# Side-chain changes at the interface of a nanobody with a VapB-type antitoxin

The nanobody (VHH) covers a largely helical surface on its target, a VapB-type antitoxin from Acidilobales. This surface combines a patch of aliphatic side chains, a neighbouring aromatic patch and a short loop bearing a glutamate.

Target sequence, which may be one domain of the protein: MSNKVKVRSKEIEINDEVLLKIRKYANTEMTLDELAKELNLEGWEEAYEFVKKVPAWLLRSYSQRLVH

Starting nanobody: EVQLVESGGGLVEAGGSLRLSCVASGLTLSRYDVAWFRQVPGQEREFVSHIDPHDGSTYYADSVKGRFTISRDNAKNAMYLQMNELKPDDTAVYYCAAGRVIGNLYYLPESYKFWGQGTQVTVSS

Predicted complex (target, then binder):
């Protein structure tokens, strides 16, 4: 299974650093615009697309952190 | 301080209707995934419905599709659950919840950081 997510013409590898950014977004007042900057994406719409495309198998291993 | 406050629960005969409200303070609901869950004593919380904050799409548990409608009023920082054609099996404490859903996990309680106190809905036969 690929740990990469396609957003428009870009690919984002979901490594430990990216997982921490997803956790920060999920658990704080971080905006989608701020997440987009952290991921080198163009605006909140790309960050939103990314968030919706995170693979289920990665979420299974990560799910405990989403609540925290 | 974030607070979610449910209201509108009560006793209703089977086939009847109720409208639940959830009013938020300390956060802007339009920025969050918002959902209704319900719980019967001794059971886990059950997903009922969800609104996506960005595209406005709605999702429903199969057991309530066609009977329940989730909505929100951003000016009032509130969300609602219109419950029609109520059945005794709908009897539960109903909770509003807010959080940030990752992927497609809108049905998991773990996706939601903020929870209301619950409002009792009792449907008599």
């Amino acid at each position: 299974m690929s740990n990469k997510v396609k957003v428009r013409s870009k690919e984002i590898e979901i490594n430990d650093e990216v997982l921490l950014k997803i956790r920060k977004y999920a658990n704080t007042e971080m905006t989608l615009d701020e997440l987009a900057k952290e991921l080198n994406l163009e605006g909140w719409e790309e960050a939103y697309e990314f968030v919706k495309k995170v693979p289920a198998w990665l979420l299974r291993s990560y799910s405990q952190r989403l609540v925290h | 301080e974030v607070q979610l406050v449910e209201s509108g629960g009560g006793l209703v005969e089977a086939g009847g209707s109720l409208r639940l409200s959830c009013v938020a303070s300390g956060l802007t609901l339009s920025r969050y995934d918002v959902a209704w869950f319900r719980q019967v004593p001794g059971q886990e919380r059950e997903f009922v419905s969800h609104i996506d904050p960005h595209d406005g799409s709605t999702y429903y548990a199969d057991s309530v599709k066609g009977r329940f409608t989730i909505s929100r009023d951003n000016a009032k920082n509130a969300m609602y659950l219109q419950m029609n054609e109520l059945k005794p099996d709908d009897t539960a404490v109903y909770y509003c919840a807010a959080g940030r859903v990752i992927g497609n996990l809108y049905y998991l309680p773990e996706s939601y950081k903020f929870w209301g106190q619950g409002t009792q809905v009792t449907v008599s036969s």

All structures and outcomes here are computed from a structural model, so they are plausible but unverified by measurement. Residues are numbered sequentially along each chain, not by an antibody scheme.

At the start, Y32 in the binder's CDR1 hydrogen-bonds to target E29. In CDR2, D52, H54 and D55 gather around target Y48. In CDR3, R100 hydrogen-bonds to the target backbone in and just before the loop, I102 and L105 rest on the aliphatic patch, and G103 pairs with the backbone of target V51. Each design is built on and compared with the reference, the best design so far, which is initially the starting nanobody.

## Y32K/G103R

The affinity of the Y32K/G103R variant is estimated to be far lower than that of the reference. The model cannot place it reliably, so the fate of the hydrogen bonds to target E29 and V51 is unknown. Arginine may crowd a site where glycine lets the backbones meet, but this design alone cannot separate the two changes. The pair is not kept.

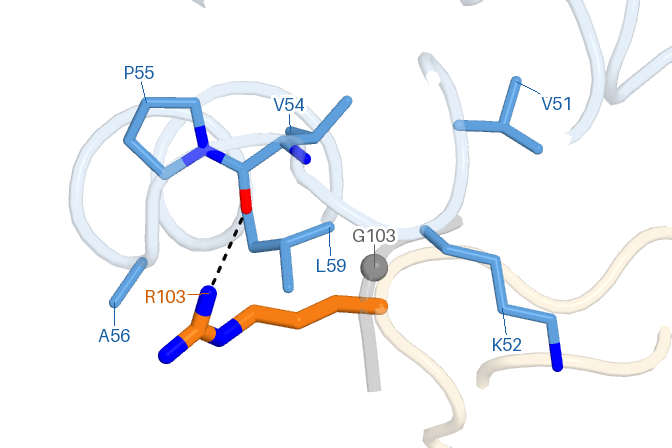
G103R near target V51, K52, V54 and L59, with the old residue in gray, the new side chain in orange and target residues in blue. Each close-up shows one of several predicted models, with close polar atoms joined by dashes; the description keeps to bonds found in a majority of the models.

## G103N/L105F

For binding to the target, G103N/L105F is predicted to be harmful. In the reference, binder G103 bonds to the backbone of target V51 and binder L105 lies against target L59. The variant has no dependable modelled position. Both changes add bulk near the aliphatic patch, and either could disturb the fit. Neither is kept.

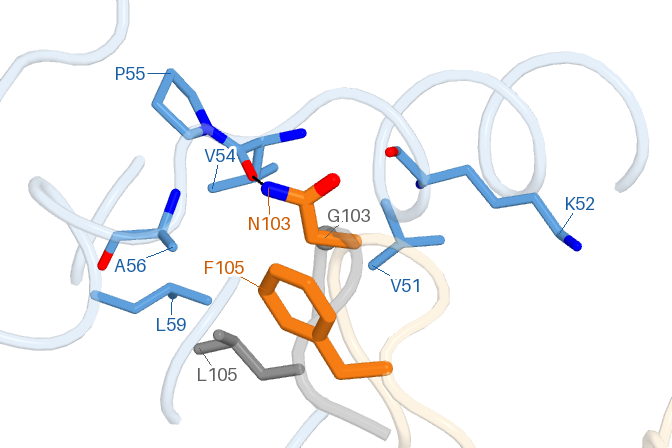
G103N and L105F beside target V51, V54, P55, A56 and L59.

## Y32D/G103S

Under Y32D/G103S, the computed affinity moves downward. Binder D32 loses the hydrogen bond to target E29 and only grazes target Y25, while binder S103 keeps the backbone bond to target V51.

The whole nanobody shifts. Its V2 reaches target E29 and its R31 forms a salt bridge with target D33, but its H54 leaves target L32 and W44, and its R100 loses the bond to target Y25. Repulsion between the aspartate and target E29 could be responsible, as could the added bulk of serine. The reference stands.

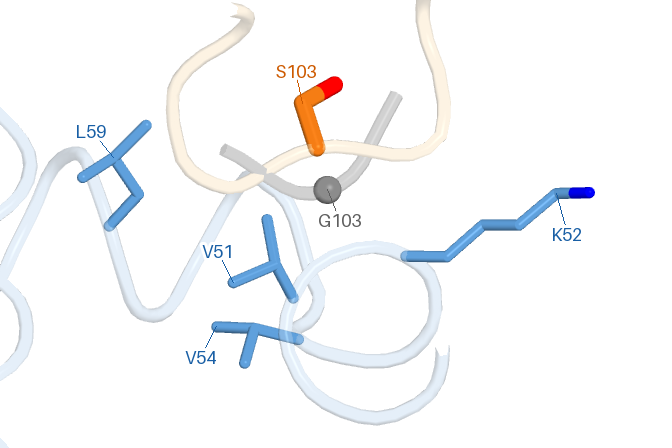
G103S with target V51, K52, V54 and L59.

## R100L

R100L is flagged for a possible large loss of predicted affinity. Binder R100 hydrogen-bonds to the backbone of target Y25, T28 and M30 and lies along target Y25, A26 and E29. A leucine side chain cannot donate hydrogen bonds, which may be why the model finds no convincing bound arrangement. Arginine stays.

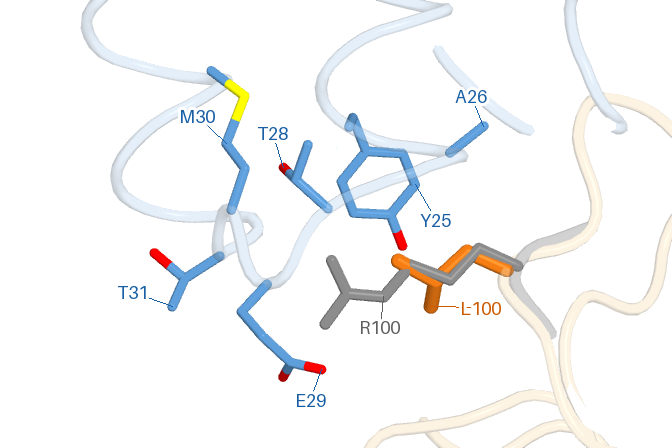
R100L, overlaid on the earlier design's pose, with target Y25, A26 and T28 through T31.

## R100M

Carrying R100M, the modelled complex appears far less stable than the reference, and its geometry is again uncertain. Methionine has much of arginine's length and flexibility but lacks its charged, hydrogen-bonding tip. A long nonpolar chain therefore seems a poor match for the polar backbone of the target loop. The change is dropped.

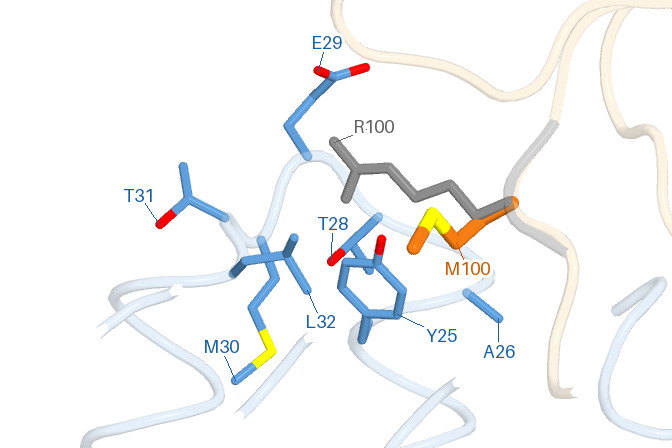
R100M, superimposed on the earlier design's pose, with target Y25, A26 and T28 through L32.

## Y32K

With Y32K alone, affinity is estimated to be higher than that of the reference. The tyrosine's hydrogen bond to target E29 becomes a salt bridge, and this pairing of opposite charges probably accounts for the gain. Elsewhere, binder I102 gains contact with target V51, and binder E110 loses contact with target V67.

The result also points to G103R as the damaging part of Y32K/G103R. The Y32K design becomes the reference.

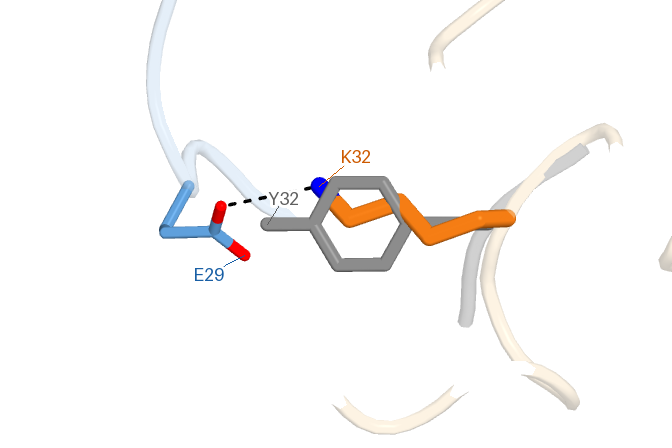
Y32K beside target E29.

## R100H

For predicted binding, R100H is essentially inconsequential. Histidine keeps the hydrogen bonds to the backbone of target Y25 and T28 and still rests against target Y25 and A26. The bond to target M30 is lost, while binder F114 gains contact with target E29. The ring seems to supply enough hydrogen bonding and packing surface to stand in for arginine. With no clear gain, the reference keeps R100.

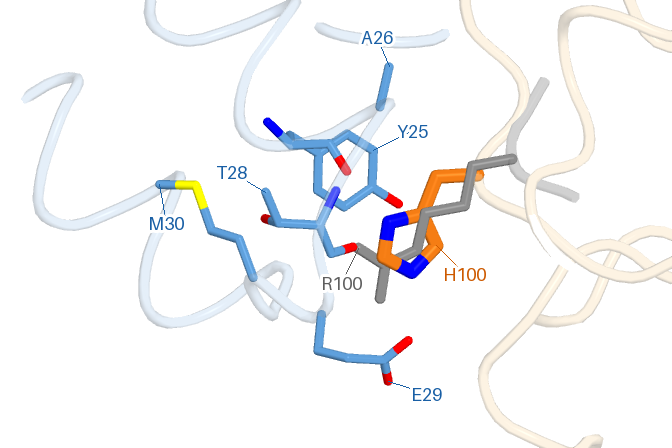
R100H with target Y25, A26, T28, E29 and M30.

## H54F/K113R

Under H54F/K113R, the modelled affinity moves upward. Binder F54 touches target L32, W44 and Y48, as histidine does, but its less polar ring may suit these hydrophobic neighbours better. Binder R113 retains the lysine's hydrogen bond to the backbone of target N27, and adds packing against that residue and a salt bridge with target E29.

Either change or both could produce the gain. They are carried forward together, making Y32K/H54F/K113R the reference.

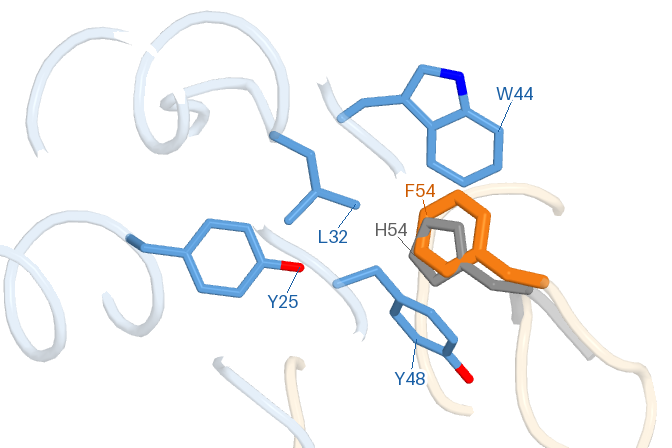
H54F among target Y25, L32, W44 and Y48.

## R100N

R100N raises a flag for a possible steep fall in predicted affinity. Asparagine preserves the hydrogen bonds to the backbone of target Y25, T28 and M30, but the shorter side chain packs only against target Y25, leaving target A26 and E29. Binder K32 also loses its salt bridge with target E29.

New contacts, from binder R31 to target W44 and from binder F114 to target E29, do not compensate. Hydrogen bonding alone thus seems insufficient here. Arginine and histidine both also reach target A26, which may be part of the difference. The change is rejected.

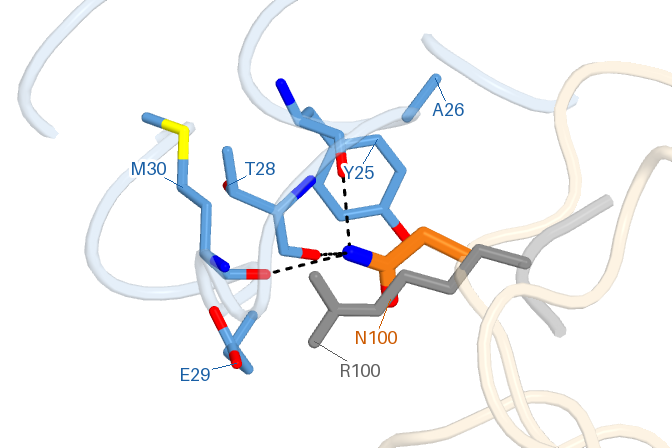
R100N with target Y25, A26, T28, E29 and M30.

## D52R

Carrying D52R, the computed complex appears more stable than the reference. Binder D52 has a hydrogen bond to target Y48 and a salt bridge with target K52. Arginine gives up both and simply lies against that lysine. Meanwhile, binder D55 takes over the salt bridge, and binder P53 settles against target Y48.

Placing arginine beside lysine would ordinarily look unfavorable, and its own contacts do not explain the gain. The benefit may come from the adjustment of its CDR2 neighbours. D52R joins the reference.

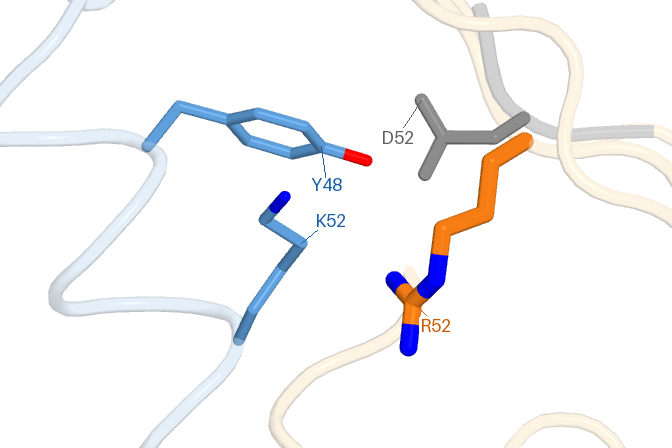
Binder change D52R with target Y48 and K52.

## E110M

The E110M variant's affinity is estimated to be close to that of the reference. Binder E110 touches target V67 in the current reference, whereas methionine only brushes target S63. Losing both the charge and that contact has little effect, which suggests a peripheral position. Glutamate is retained.

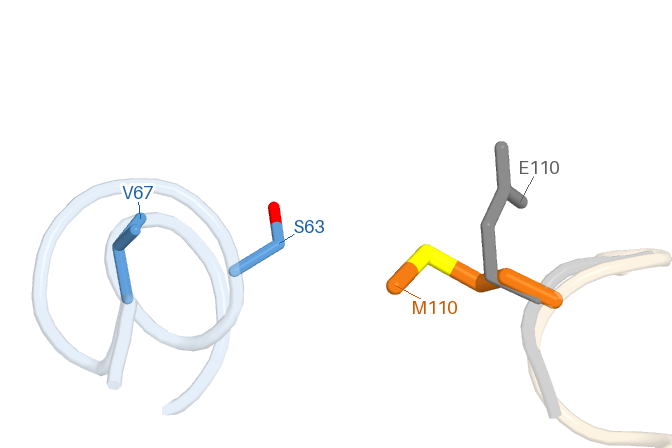
E110M near target S63 and V67.

## F114E

For binding to the target, F114E is expected to make little difference. Binder F114 has only a glancing contact with target E29, and the replacement glutamate has no persistent partner on the target. The ring evidently contributes little to this modelled interface, and the reference is unchanged.

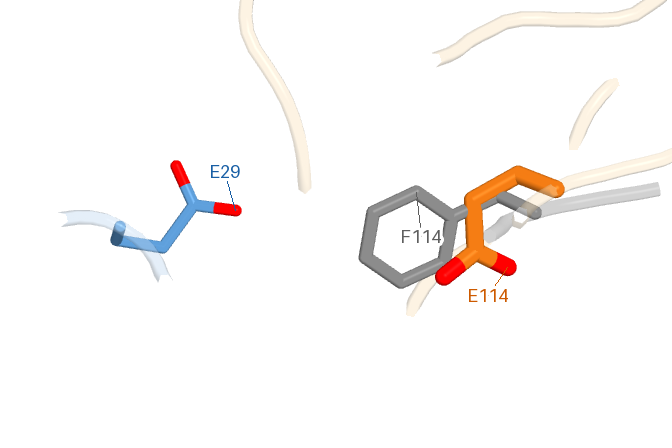
F114E near target E29.

## R100L on the Y32K/D52R/H54F/K113R background

Under R100L, the predicted affinity again moves sharply downward. The reference arginine still bonds to the backbone of target Y25, T28 and M30, and the leucine variant cannot be positioned with confidence. The changes accumulated elsewhere apparently do not relieve the need for a hydrogen-bonding side chain here. R100 remains.

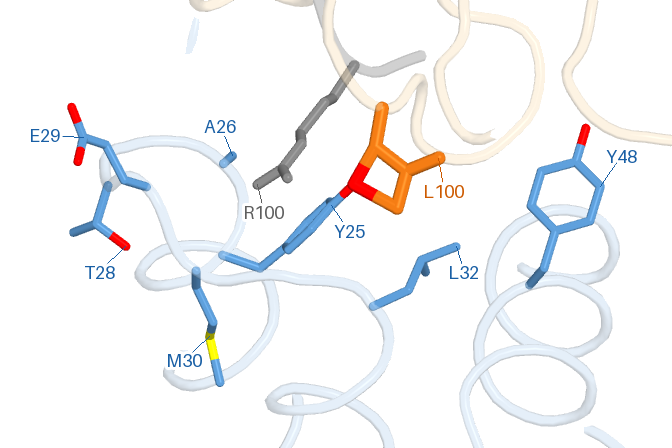
R100L with target Y25, A26, T28, E29, M30, L32 and Y48.

## I102T

I102T is flagged for a possible large drop in computed affinity. Binder I102 nestles among target I22, Y25, A26, V54 and L59. Threonine keeps target I22 and L59 and picks up target V51, but loses the rest. Binder L105 gains a contact with target A56.

Both side chains are branched at the beta carbon, but threonine is smaller and carries a hydroxyl. It probably underfills the site while bringing a polar group into nonpolar surroundings. Isoleucine is kept.

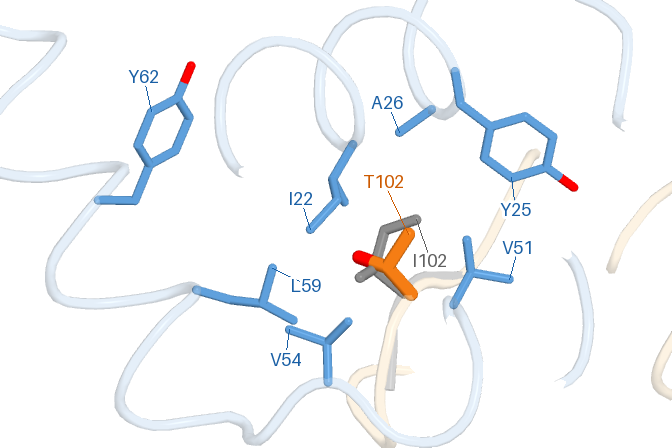
I102T among target I22, Y25, A26, V51, V54 and L59.

## R100N on the Y32K/D52R/H54F/K113R background

With R100N on this background, the modelled complex appears less stable than the reference. Asparagine bonds to the backbone of target Y25 and T28 but not M30, and again loses the packing against target A26 and E29. The salt bridge from binder D55 to target K52 and the hydrogen bond from binder R113 to target N27 also disappear, although binder F114 gains contact with target E29.

In both asparagine designs the losses extend to other residues, suggesting that R100 helps seat the wider interface. The change is not adopted.

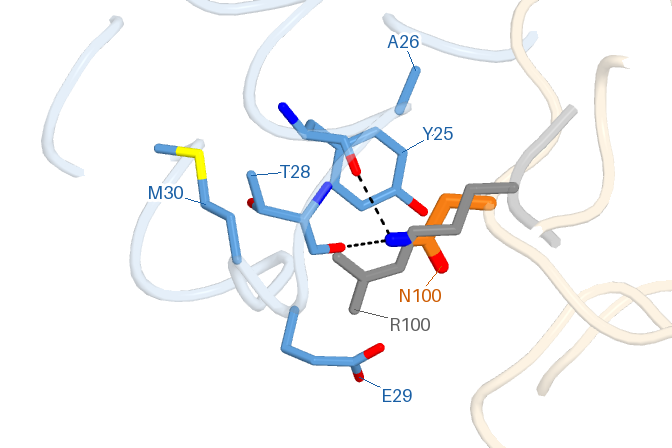
R100N on this background, beside target Y25, A26, T28, E29 and M30.

## P53L/E110Y

The affinity of P53L/E110Y is estimated to be far below that of the reference. At binder position 53, proline's packing against target Y48 gives way to a hydrogen bond from the leucine backbone. Binder Y110 keeps the contact with target V67, and binder R113 loses its salt bridge with target E29.

Removing proline may loosen CDR2, or the bulky tyrosine may displace part of CDR3. The tolerance of methionine at position 110 need not extend to tyrosine, so neither change can be singled out. Both are discarded.

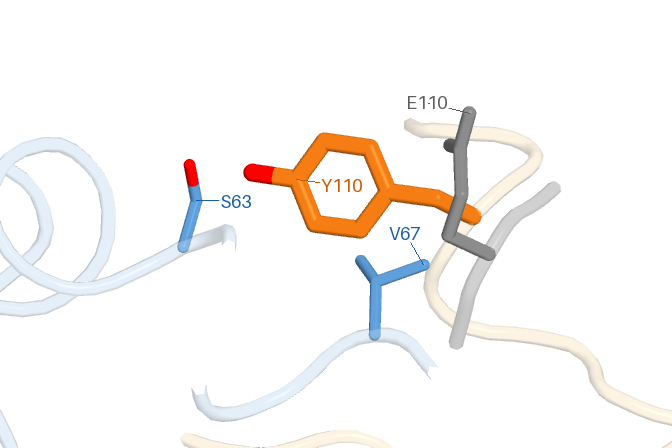
E110Y near target S63 and V67.

## F54L

For binding to the target, F54L is predicted to be detrimental. Leucine still touches target W44 and Y48 but no longer reaches target L32. A new hydrogen bond from the backbone of binder P53 to target Y48 does not make up the difference. Histidine and phenylalanine can both span this patch, so the reach and flat shape of a ring may matter beyond hydrophobicity alone. F54 is retained.

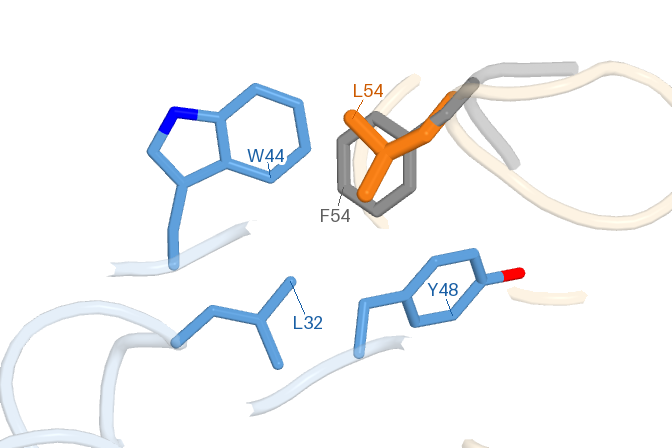
F54L with target L32, W44 and Y48.

## The final design

The best design overall is Y32K/D52R/H54F/K113R. It is predicted to bind far better than the starting nanobody, and its interface is modelled with confidence.

Final sequence: EVQLVESGGGLVEAGGSLRLSCVASGLTLSRKDVAWFRQVPGQEREFVSHIRPFDGSTYYADSVKGRFTISRDNAKNAMYLQMNELKPDDTAVYYCAAGRVIGNLYYLPESYRFWGQGTQVTVSS

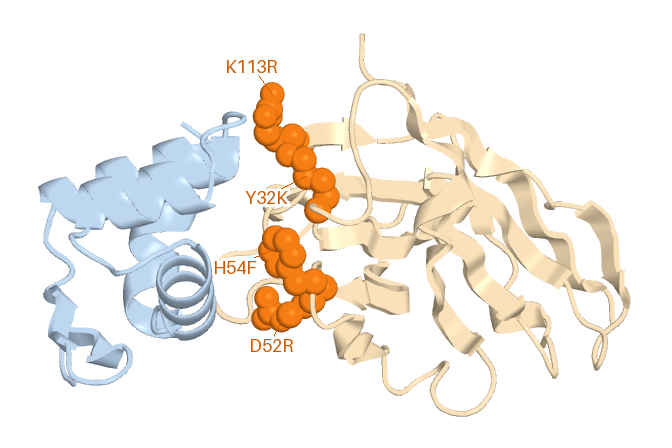
The whole final complex, with the target in pale blue, the binder in pale orange and side chains that differ from the start as orange spheres.

## What the predictions favor

The predictions favor a binder anchored by CDR3 positions 100 and 102. Position 100 calls for a side chain that both hydrogen-bonds to the target backbone and packs against target Y25 and A26. Arginine does this, and histidine is comparable on the one background tried, whereas leucine, methionine and asparagine fall short. Position 102 favors a hydrophobic side chain large enough to fill the aliphatic patch, with isoleucine well ahead of threonine. Glycine is the safest choice at binder position 103, where every design with a replacement fares worse, although only arginine's effect can be separated from its partner change.

Around target E29, the model favors positive charge, supplied by binder K32 and possibly helped by R113. The patch formed by target L32, W44 and Y48 is better served by phenylalanine than by leucine at binder position 54. Nearby in CDR2, arginine is preferred to aspartate at position 52, with binder P53 against target Y48 and binder D55 paired with target K52.

Binder positions 110 and 114 tolerate methionine and glutamate, respectively, without predicted benefit, but the P53L/E110Y combination is best avoided. Overall, the predictions favor preserving the CDR3 anchors and refining the charged and aromatic contacts around them.